Side-chain changes in a minibinder against a DUF4817 domain-containing protein

The surface covered by the binder was a group of target strands and the loops and helices around them, a patch offering aromatic, aliphatic and charged side chains as well as backbone groups. The target was a DUF4817 domain-containing protein from Rotaria sordida, possibly a single domain of it, and the binder was a 75-residue minibinder.

Target sequence: MSKSFRLSLREKTEIVKWYVIHQNAAEVARQFQNRFDRTPPTSKNILSLIRKYYFIHRETSINILSELINYAIVTTHYTLDTEDQLQSRRKLSKGTRIQIQFVCENHPSIIILIETLYLPDESSPIFEKIKKLCRTIFSNKHRIFAWGDVEQQLSKFYQYNLFNEDDI

Starting binder sequence: MSFDDELDAAFARYEDLFDAEFRERARRRVKEIFRAEGVPASSVSEEFPRLLPLLIEARDRGDDAIDQLSVRRPK

Predicted structure:
């Protein structure tokens, strides 16, 4: 039986963001304690978590995308969260990141972060794979959980041509 | 066991994760979700762990997050 500390999706995402910034598990632990006022995961747990996150952008390998598509074919439950560009006095709203957790009972969950500001050219093979990954995840055979309406959250991302309203 | 008994057992299994106030709200929301999806009593123990990461996230978000949890169902 595991005695692991259970982390929320929000907590995991912050750990990953801090690791990208600091490249230092001990610093990530300090940031975690400051932000959440809770005992942070160990450095080993932080590094293990980082290995389960996949950043999806123009430099992501096709082999990784194909592997993720295979996971999406067999995964039926997902969670969804999205991030926008900071709404400033300029009144622009632009989706910047889609966070999708593959919910797996029998093994650690996989989390992908689709970095919509850094997508490859629409004519590229990488773009076609990212598009296929999205379509597979959003298959009408899958359950997608979100905070608020799924279509509303994804509507800010139609401009990137990865999926459209009919796909959702 | 009845649907309500199964749901109570599921929450009891993880009682260390949730205070009483949150557990009450979460139970109500999970019941709504499972009833909308047609989850029978015999399947509650199998289905509940799939929601557990979401319940933990809702707890940590605070306020009305648990009431905002939604699902796009399969056909």
């Amino acid at each position: 039986m595991s005695k692991s500390f259970r982390l929320s999706l929000r907590e995991k995402t912050e750990i990953v963001k801090w690791y990208v910034i600091h490249q230092n598990a001990a610093e990530v632990a300090r940031q975690f304690q400051n932000r959440f006022d809770r005992t942070p995961p160990t450095s080993k747990n932080i590094l293990s978590l980082i290995r389960k996150y996949y950043f999806i952008h123009r430099e992501t390998s096709i082999n990784i995308l194909s592997e993720l598509i295979n996971y999406a074919i067999v995964t039926t439950h997902y969670t969804l969260d999205t991030e926008d560009q900071l709404q400033s006095r300029r009144k622009l709203s632009k989706g910047t990141r889609i966070q999708i957790q593959f919910v797996c009972e029998n093994h650690p969950s996989i989390i992908i972060l689709i970095e919509t500001l850094y997508l490859p050219d629409e004519s590229s093979p990488i773009f076609e794979k990212i598009k296929k990954l999205c379509r597979t995840i959003f298959s009408n055979k899958h359950r997608i959980f979100a905070w608020g309406d799924v279509e509303q959250q994804l509507s800010k991302f139609y401009q990137y041509n990865l999926f459209n309203e009919d796909d959702i | 066991m009845s649907f309500d008994d199964e749901l109570d057992a599921a929450f009891a299994r993880y009682e260390d994760l949730f205070d009483a106030e949150f557990r009450e709200r979460a139970r109500r929301r999970v019941k709504e979700i499972f009833r909308a999806e047609g989850v029978p009593a015999s399947s509650v123990s199998e289905e509940f762990p799939r929601l557990l990461p979401l319940l933990i996230e809702a707890r940590d978000r605070g306020d009305d997050a648990i009431d905002q949890l939604s699902v796009r169902r399969p056909k």

Structures and outcomes alike were computed rather than measured, with each effect drawn from a comparison of predicted interfaces. Every variant was made from, and compared with, the parent sequence, meaning the best design up to that point. Mutations always refer to the binder.

The first variant combined P53A and A58Y in the binder's third helix, and probably bound the target less tightly. It traded a rigid proline for alanine and a small side chain for a large aromatic one. Neither the starting design nor the variant could be placed reliably on the target, so no contact explained the decline. The starting design remained the parent sequence.

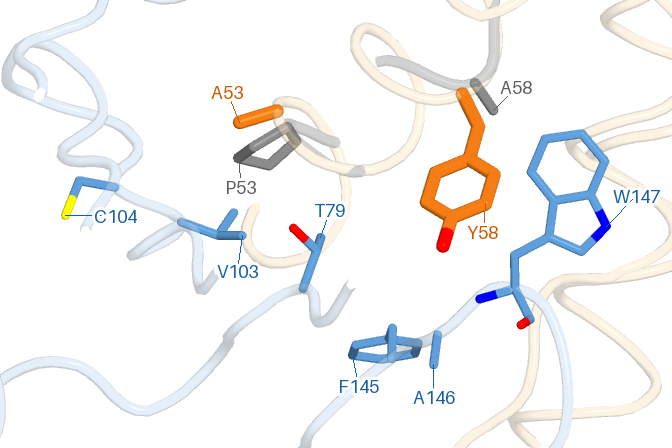
A58Y and P53A near target Thr79, Val103, Phe145 and Trp147, with the old binder overlaid on the new pose, old side chains in gray, new ones in orange and target residues in blue. Only one of the repeated predictions is pictured each time, with dashes for its possible hydrogen bonds; the text goes by what most predictions agree on, which may be fewer bonds.

What D60N and R61D did to predicted binding was weaken it. Together they removed an acid from the third helix and reversed the charge of its neighbor. The binder's position was still uncertain, leaving no basis for blaming either mutation, and both were dropped.

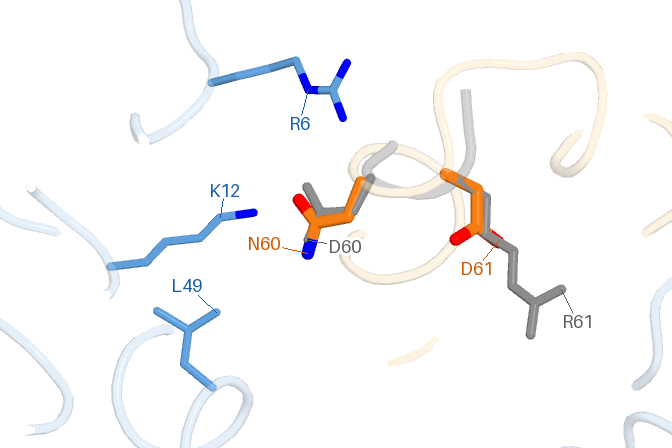
R61D and D60N with target Arg6, Lys12 and Leu49, the old binder overlaid on the new pose.

The effect of S70A on modelled binding was about neutral. Removing this hydroxyl from the binder's strand did not settle the binder onto the target, so the comparison said little about what the serine could do in a defined interface. Ser70 stayed.

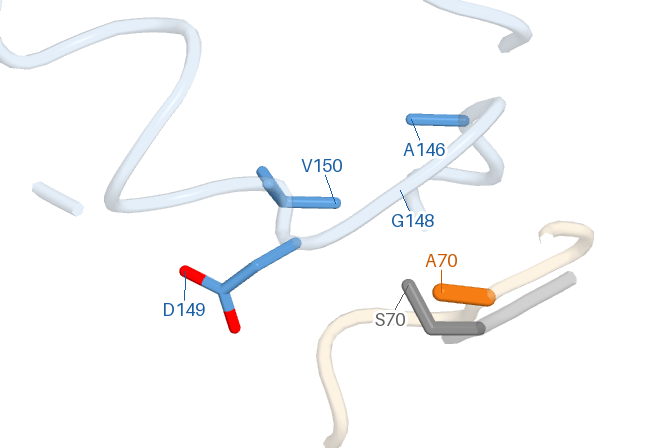
S70A beside target Ala146, Gly148, Asp149 and Val150.

Probably, A20D with R61Q left the binder holding the target less tightly. The pair added an acid to the second helix and took a positive charge from the third. With no dependable binding arrangement before or after, the cause was unclear, and the parent sequence was unchanged.

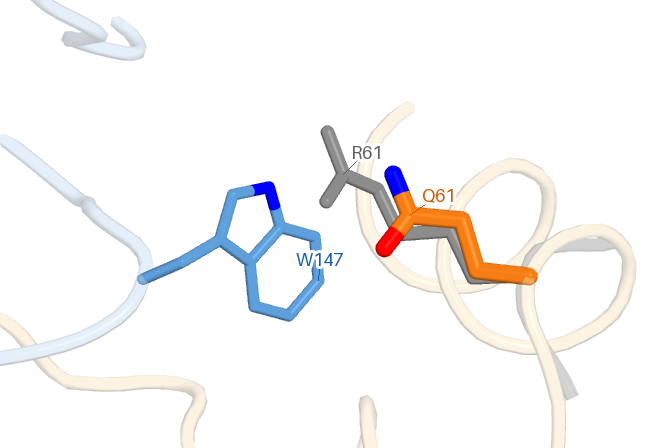
R61Q near target Trp147, the old binder overlaid on the new pose.

What P49R and R50G did to computed binding was strengthen it. The binder now took up a defined position, in which Arg49 grazed target Glu105 and Gly50 lay lightly against target Val103 and Glu105. Such faint contacts hardly accounted for the gain. Losing a proline from the third helix or a bulky side chain at position 50 may have let the helix settle, but the two changes were not separated. Both entered the parent sequence.

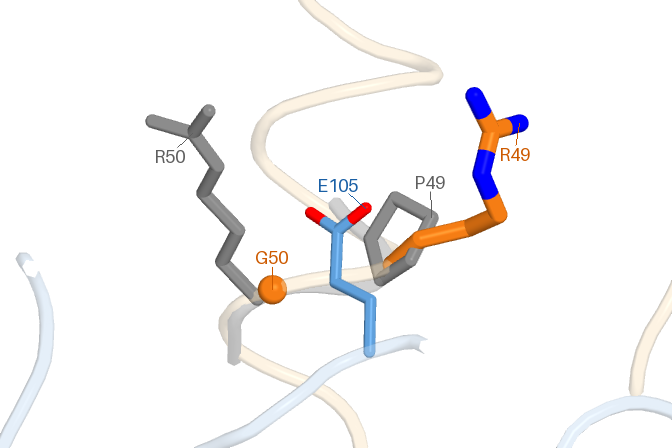
R50G and P49R beside target Glu105, the old binder overlaid on the new pose.

The predicted effect of G50N with Q68S was negative. In the parent sequence, Gly50 sat at the edge of target Val103 and Glu105, and loop residue Gln68 shared a backbone hydrogen bond with target Gly148. The variant lost its defined placement altogether. Serine can make the same backbone bond, so crowding by Asn50 was one possibility, though a change in the loop's shape was another. Neither mutation was kept.

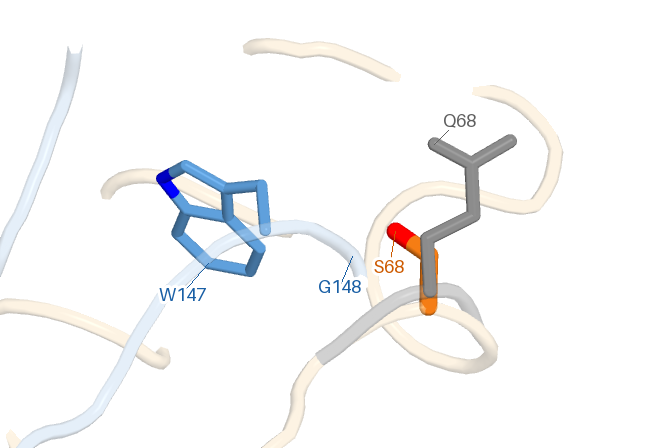
Q68S next to target Trp147 and Gly148.

Probably, A65R made the binder hold the target more tightly. Ala65, in the loop after the third helix, had only brushed target Trp147, whereas arginine rested against it, as suits a long side chain with a flat, charged tip meeting an aromatic ring. The whole binder also shifted. Its Phe34, Glu46 and Pro53 came against target Phe145, His77 and Thr79, respectively, while its Arg61 gave up both Trp147 and a salt bridge to target Asp81. The gain may have owed as much to this reseating as to the arginine's own contact. A65R was carried forward.

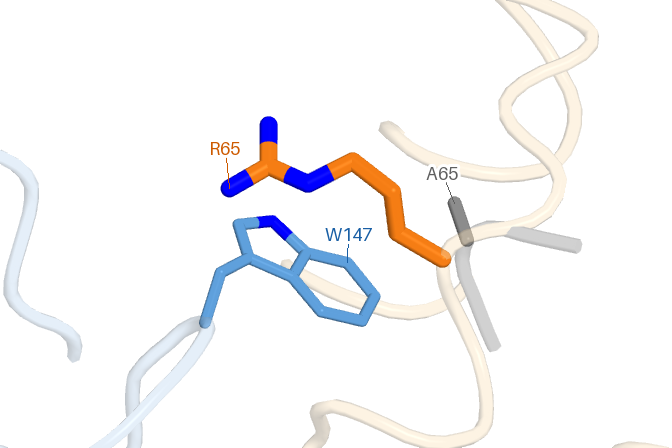
A65R at target Trp147, the old binder overlaid on the new pose.

What L51A did to predicted binding was strengthen it greatly. Leu51 in the third helix had leaned on target Phe145, and alanine kept that contact with only a methyl group. Farther along, binder Lys75 gained a contact with target Ile168. The contacts alone did not explain so large a change, but leucine may have been too bulky for the helix to sit comfortably over the phenylalanine. Ala51 joined the parent sequence.

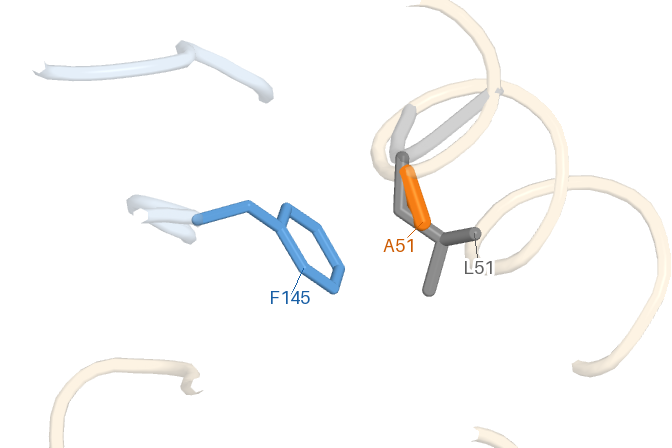
L51A against target Phe145, the old binder overlaid on the new pose.

The effect of E57F with L69I on modelled binding was strongly negative. Glu57 in the third helix had been close to the like charge of target Asp81, and Leu69 in the strand had lain against target Trp147. After the changes, the binder could no longer be placed with confidence. Any relief of charge repulsion was apparently outweighed, perhaps by the bulk of phenylalanine or by isoleucine branching closer to the backbone than leucine. The pair was discarded.

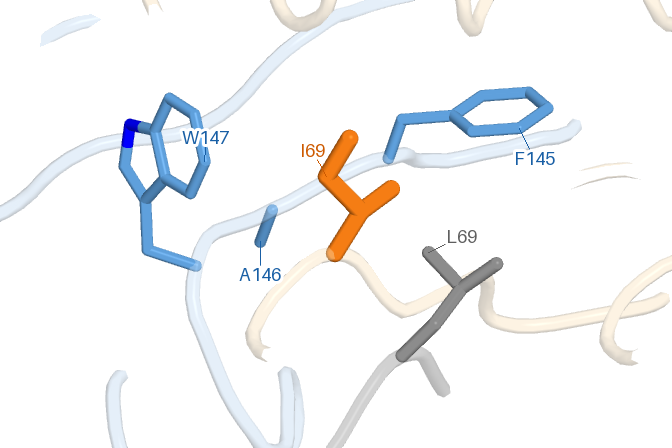
L69I near target Phe145, Ala146 and Trp147.

Probably, R72W left the binder gripping the target more tightly. Arg72 in the strand had hydrogen-bonded to the backbone of target Phe138, Ser139 and His142 while touching Ile144 and Val150. Tryptophan gave up those side-chain bonds but kept the backbone pairing with Ile144, and its ring met target Phe138, Ile144, Val150, Glu151, Leu154 and Ile168. This mostly hydrophobic pocket seemed to reward a broad nonpolar surface more than polar bonds. The mutation was retained.

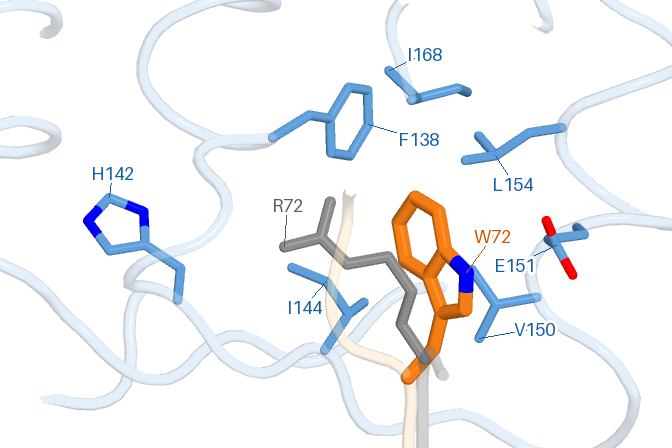
R72W among target Phe138, His142, Ile144, Val150, Glu151, Leu154 and Ile168.

What R49E did to computed binding was leave it much as it was. Arg49 had rested on target Glu105. Glutamate brought a like charge close to that residue but formed a salt bridge with target Lys44, and the two effects may have cancelled. The position evidently did not need a positive charge, though the parent sequence kept its arginine.

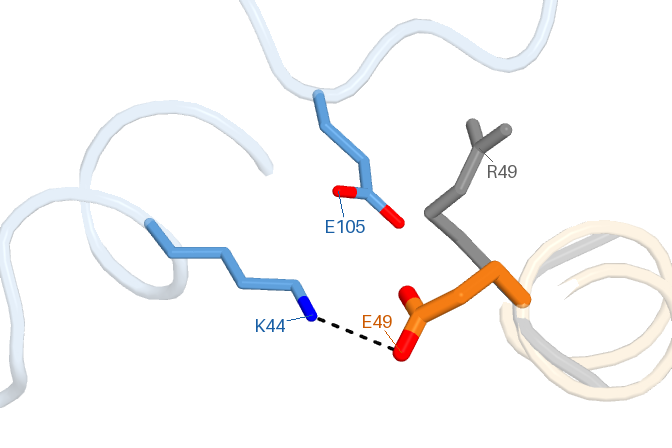
R49E with target Lys44 and Glu105, the old binder overlaid on the new pose.

The predicted effect of L69A was sharply negative. Alanine still touched target Trp147, as leucine had, and binder Glu57 now reached that ring too. A methyl group presumably could not fill the space leucine had occupied, and a nearby glutamate was a poor substitute for hydrophobic bulk. This single change showed that Leu69 mattered, although it could not establish that L69I had caused the earlier loss. Leucine stayed.

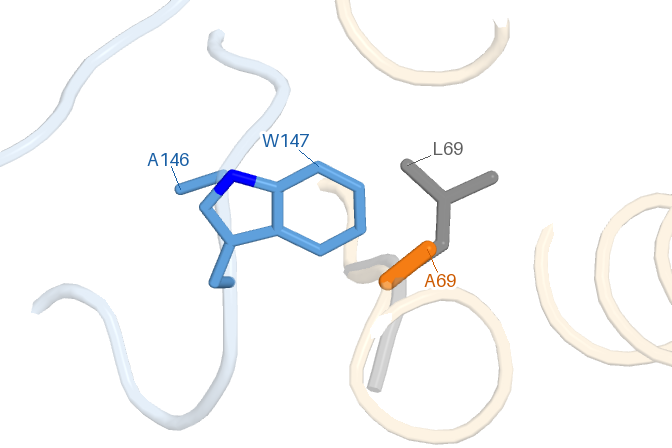
L69A beside target Ala146 and Trp147.

Probably, I56K left the binder holding the target about as tightly. Ile56 in the third helix had touched target Gln23, whereas the flexible lysine found no lasting partner. That contact therefore appeared to contribute little, and the mutation was not adopted.

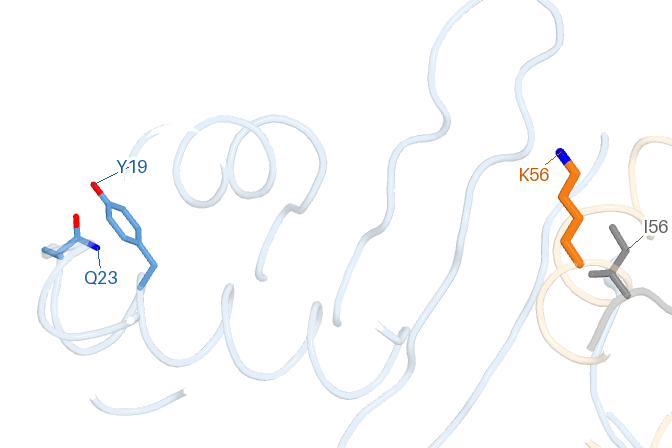
I56K near target Tyr19 and Gln23.

What F34Y and L54D did to modelled binding was weaken it severely. Tyr34 in the second helix kept phenylalanine's contact with target Phe145. In the third helix, Leu54 had nestled among target Thr79, Phe145, Ala146 and Trp147, but aspartate retained only Thr79, to which it hydrogen-bonded. Binder Trp72 gained a hydrogen bond to target Glu151, and binder Arg73 shifted its packing from target Asn140 to Arg143. Meanwhile binder Glu37 lost its salt bridge to Arg143, and binder Glu47 its hydrogen bond to target His77. Putting a charge into a largely nonpolar site was the likeliest cause, though the tyrosine could not be cleared. Both mutations were dropped.

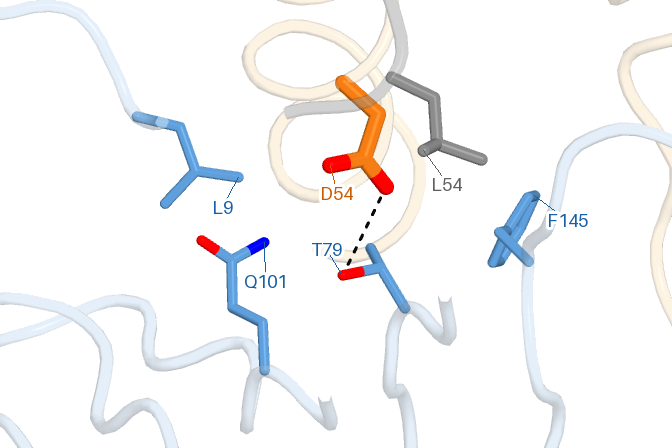
L54D with target Leu9, Thr79, Gln101 and Phe145, the old binder overlaid on the new pose.

The effect of E37Q on predicted binding was roughly neutral. The salt bridge from the second helix to target Arg143 dwindled to a faint touch. Binder Glu47 moved its packing from Arg143 to target His77, and binder Arg73 came against Arg143. Either the bridge was worth little or these adjustments made up for it. Glu37 remained.

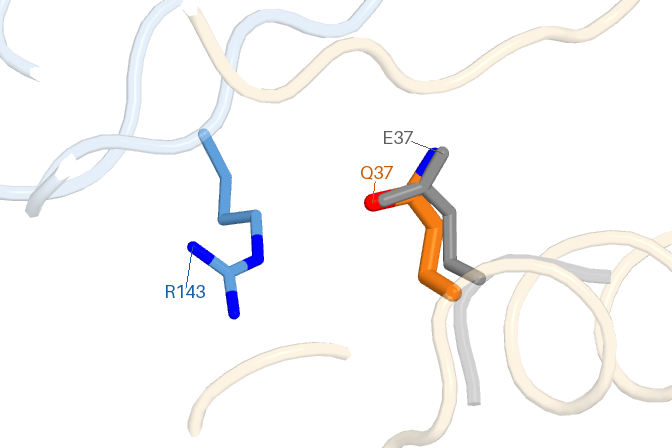
E37Q beside target Arg143.

Probably, E37D left the binder attached just about as tightly. The shorter acid still formed the salt bridge with target Arg143, and binder Glu47 and Arg73 again gained contacts with target His77 and Arg143, respectively. Taken with the glutamine result, this suggested that neither exact reach nor charge was critical here. The parent sequence was unchanged.

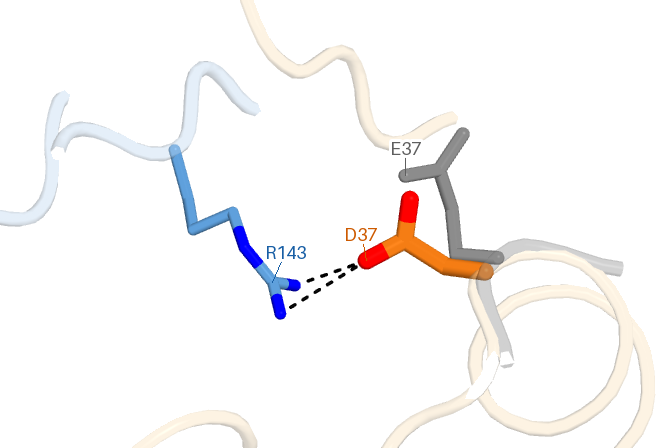
E37D beside target Arg143.

What K75R did to computed binding was leave it essentially as it was. At the binder's C-terminus, arginine preserved lysine's contact with target Ile168 and added a salt bridge to target Glu151. Binder Leu17 also reached target His22, and binder Arg59 hydrogen-bonded to the backbone of target Gln23, but binder Trp72 lost touch with target Phe138. The additions may have been offset by that loss, or may simply have been worth little. Lys75 was kept.

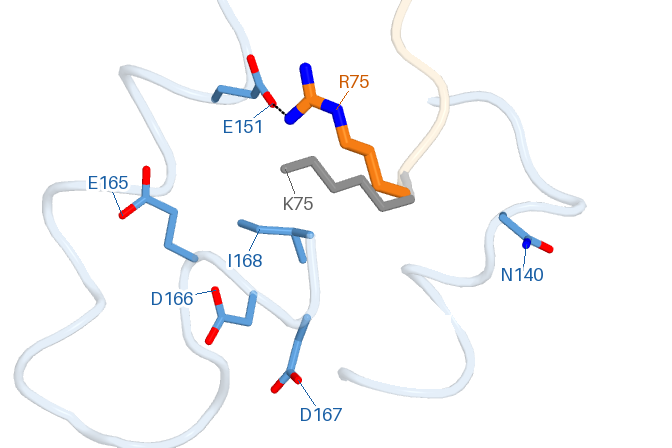
K75R among target Asn140, Glu151, Glu165, Asp166, Asp167 and Ile168.

The best design overall carried P49R, R50G, L51A, A65R and R72W. It had a confidently modelled interface and was predicted to bind far better than the starting design.

Final binder sequence: MSFDDELDAAFARYEDLFDAEFRERARRRVKEIFRAEGVPASSVSEEFRGALPLLIEARDRGDDRIDQLSVWRPK

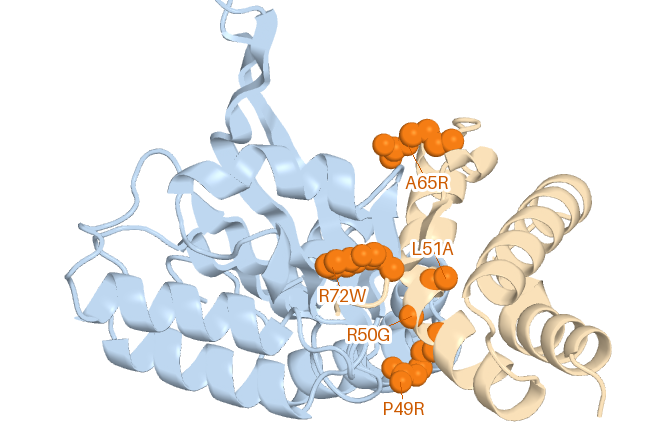
The final complex, with the target in pale blue, the binder in pale orange and the side chains that differ from the start as orange spheres.

The predictions favored a binder that lays its strand along the target's, pairing the backbones of binder Gln68, Ser70 and Trp72 with target Gly148, Ala146 and Ile144, and covers the nearby hydrophobic surface with side chains of the proper size. Target Trp147 was best served by leucine at binder position 69 and arginine at 65. Target Phe145 favored a small alanine at 51, alongside Phe34 and a Leu54 that reached both aromatic residues. The pocket around target Phe138, Ile144, Val150 and Leu154 preferred a large aromatic at 72. Glycine at 50 was part of the design that first settled, but was never tested alone.

The predictions were tolerant at binder positions 37, 49, 56 and 75, where adding or removing a salt bridge or minor contact changed little. They argued against leucine's bulk at 51, against shrinking Leu69 and, less certainly because the evidence came from paired mutations, against an acid at 54 or the combination of Phe57 and Ile69.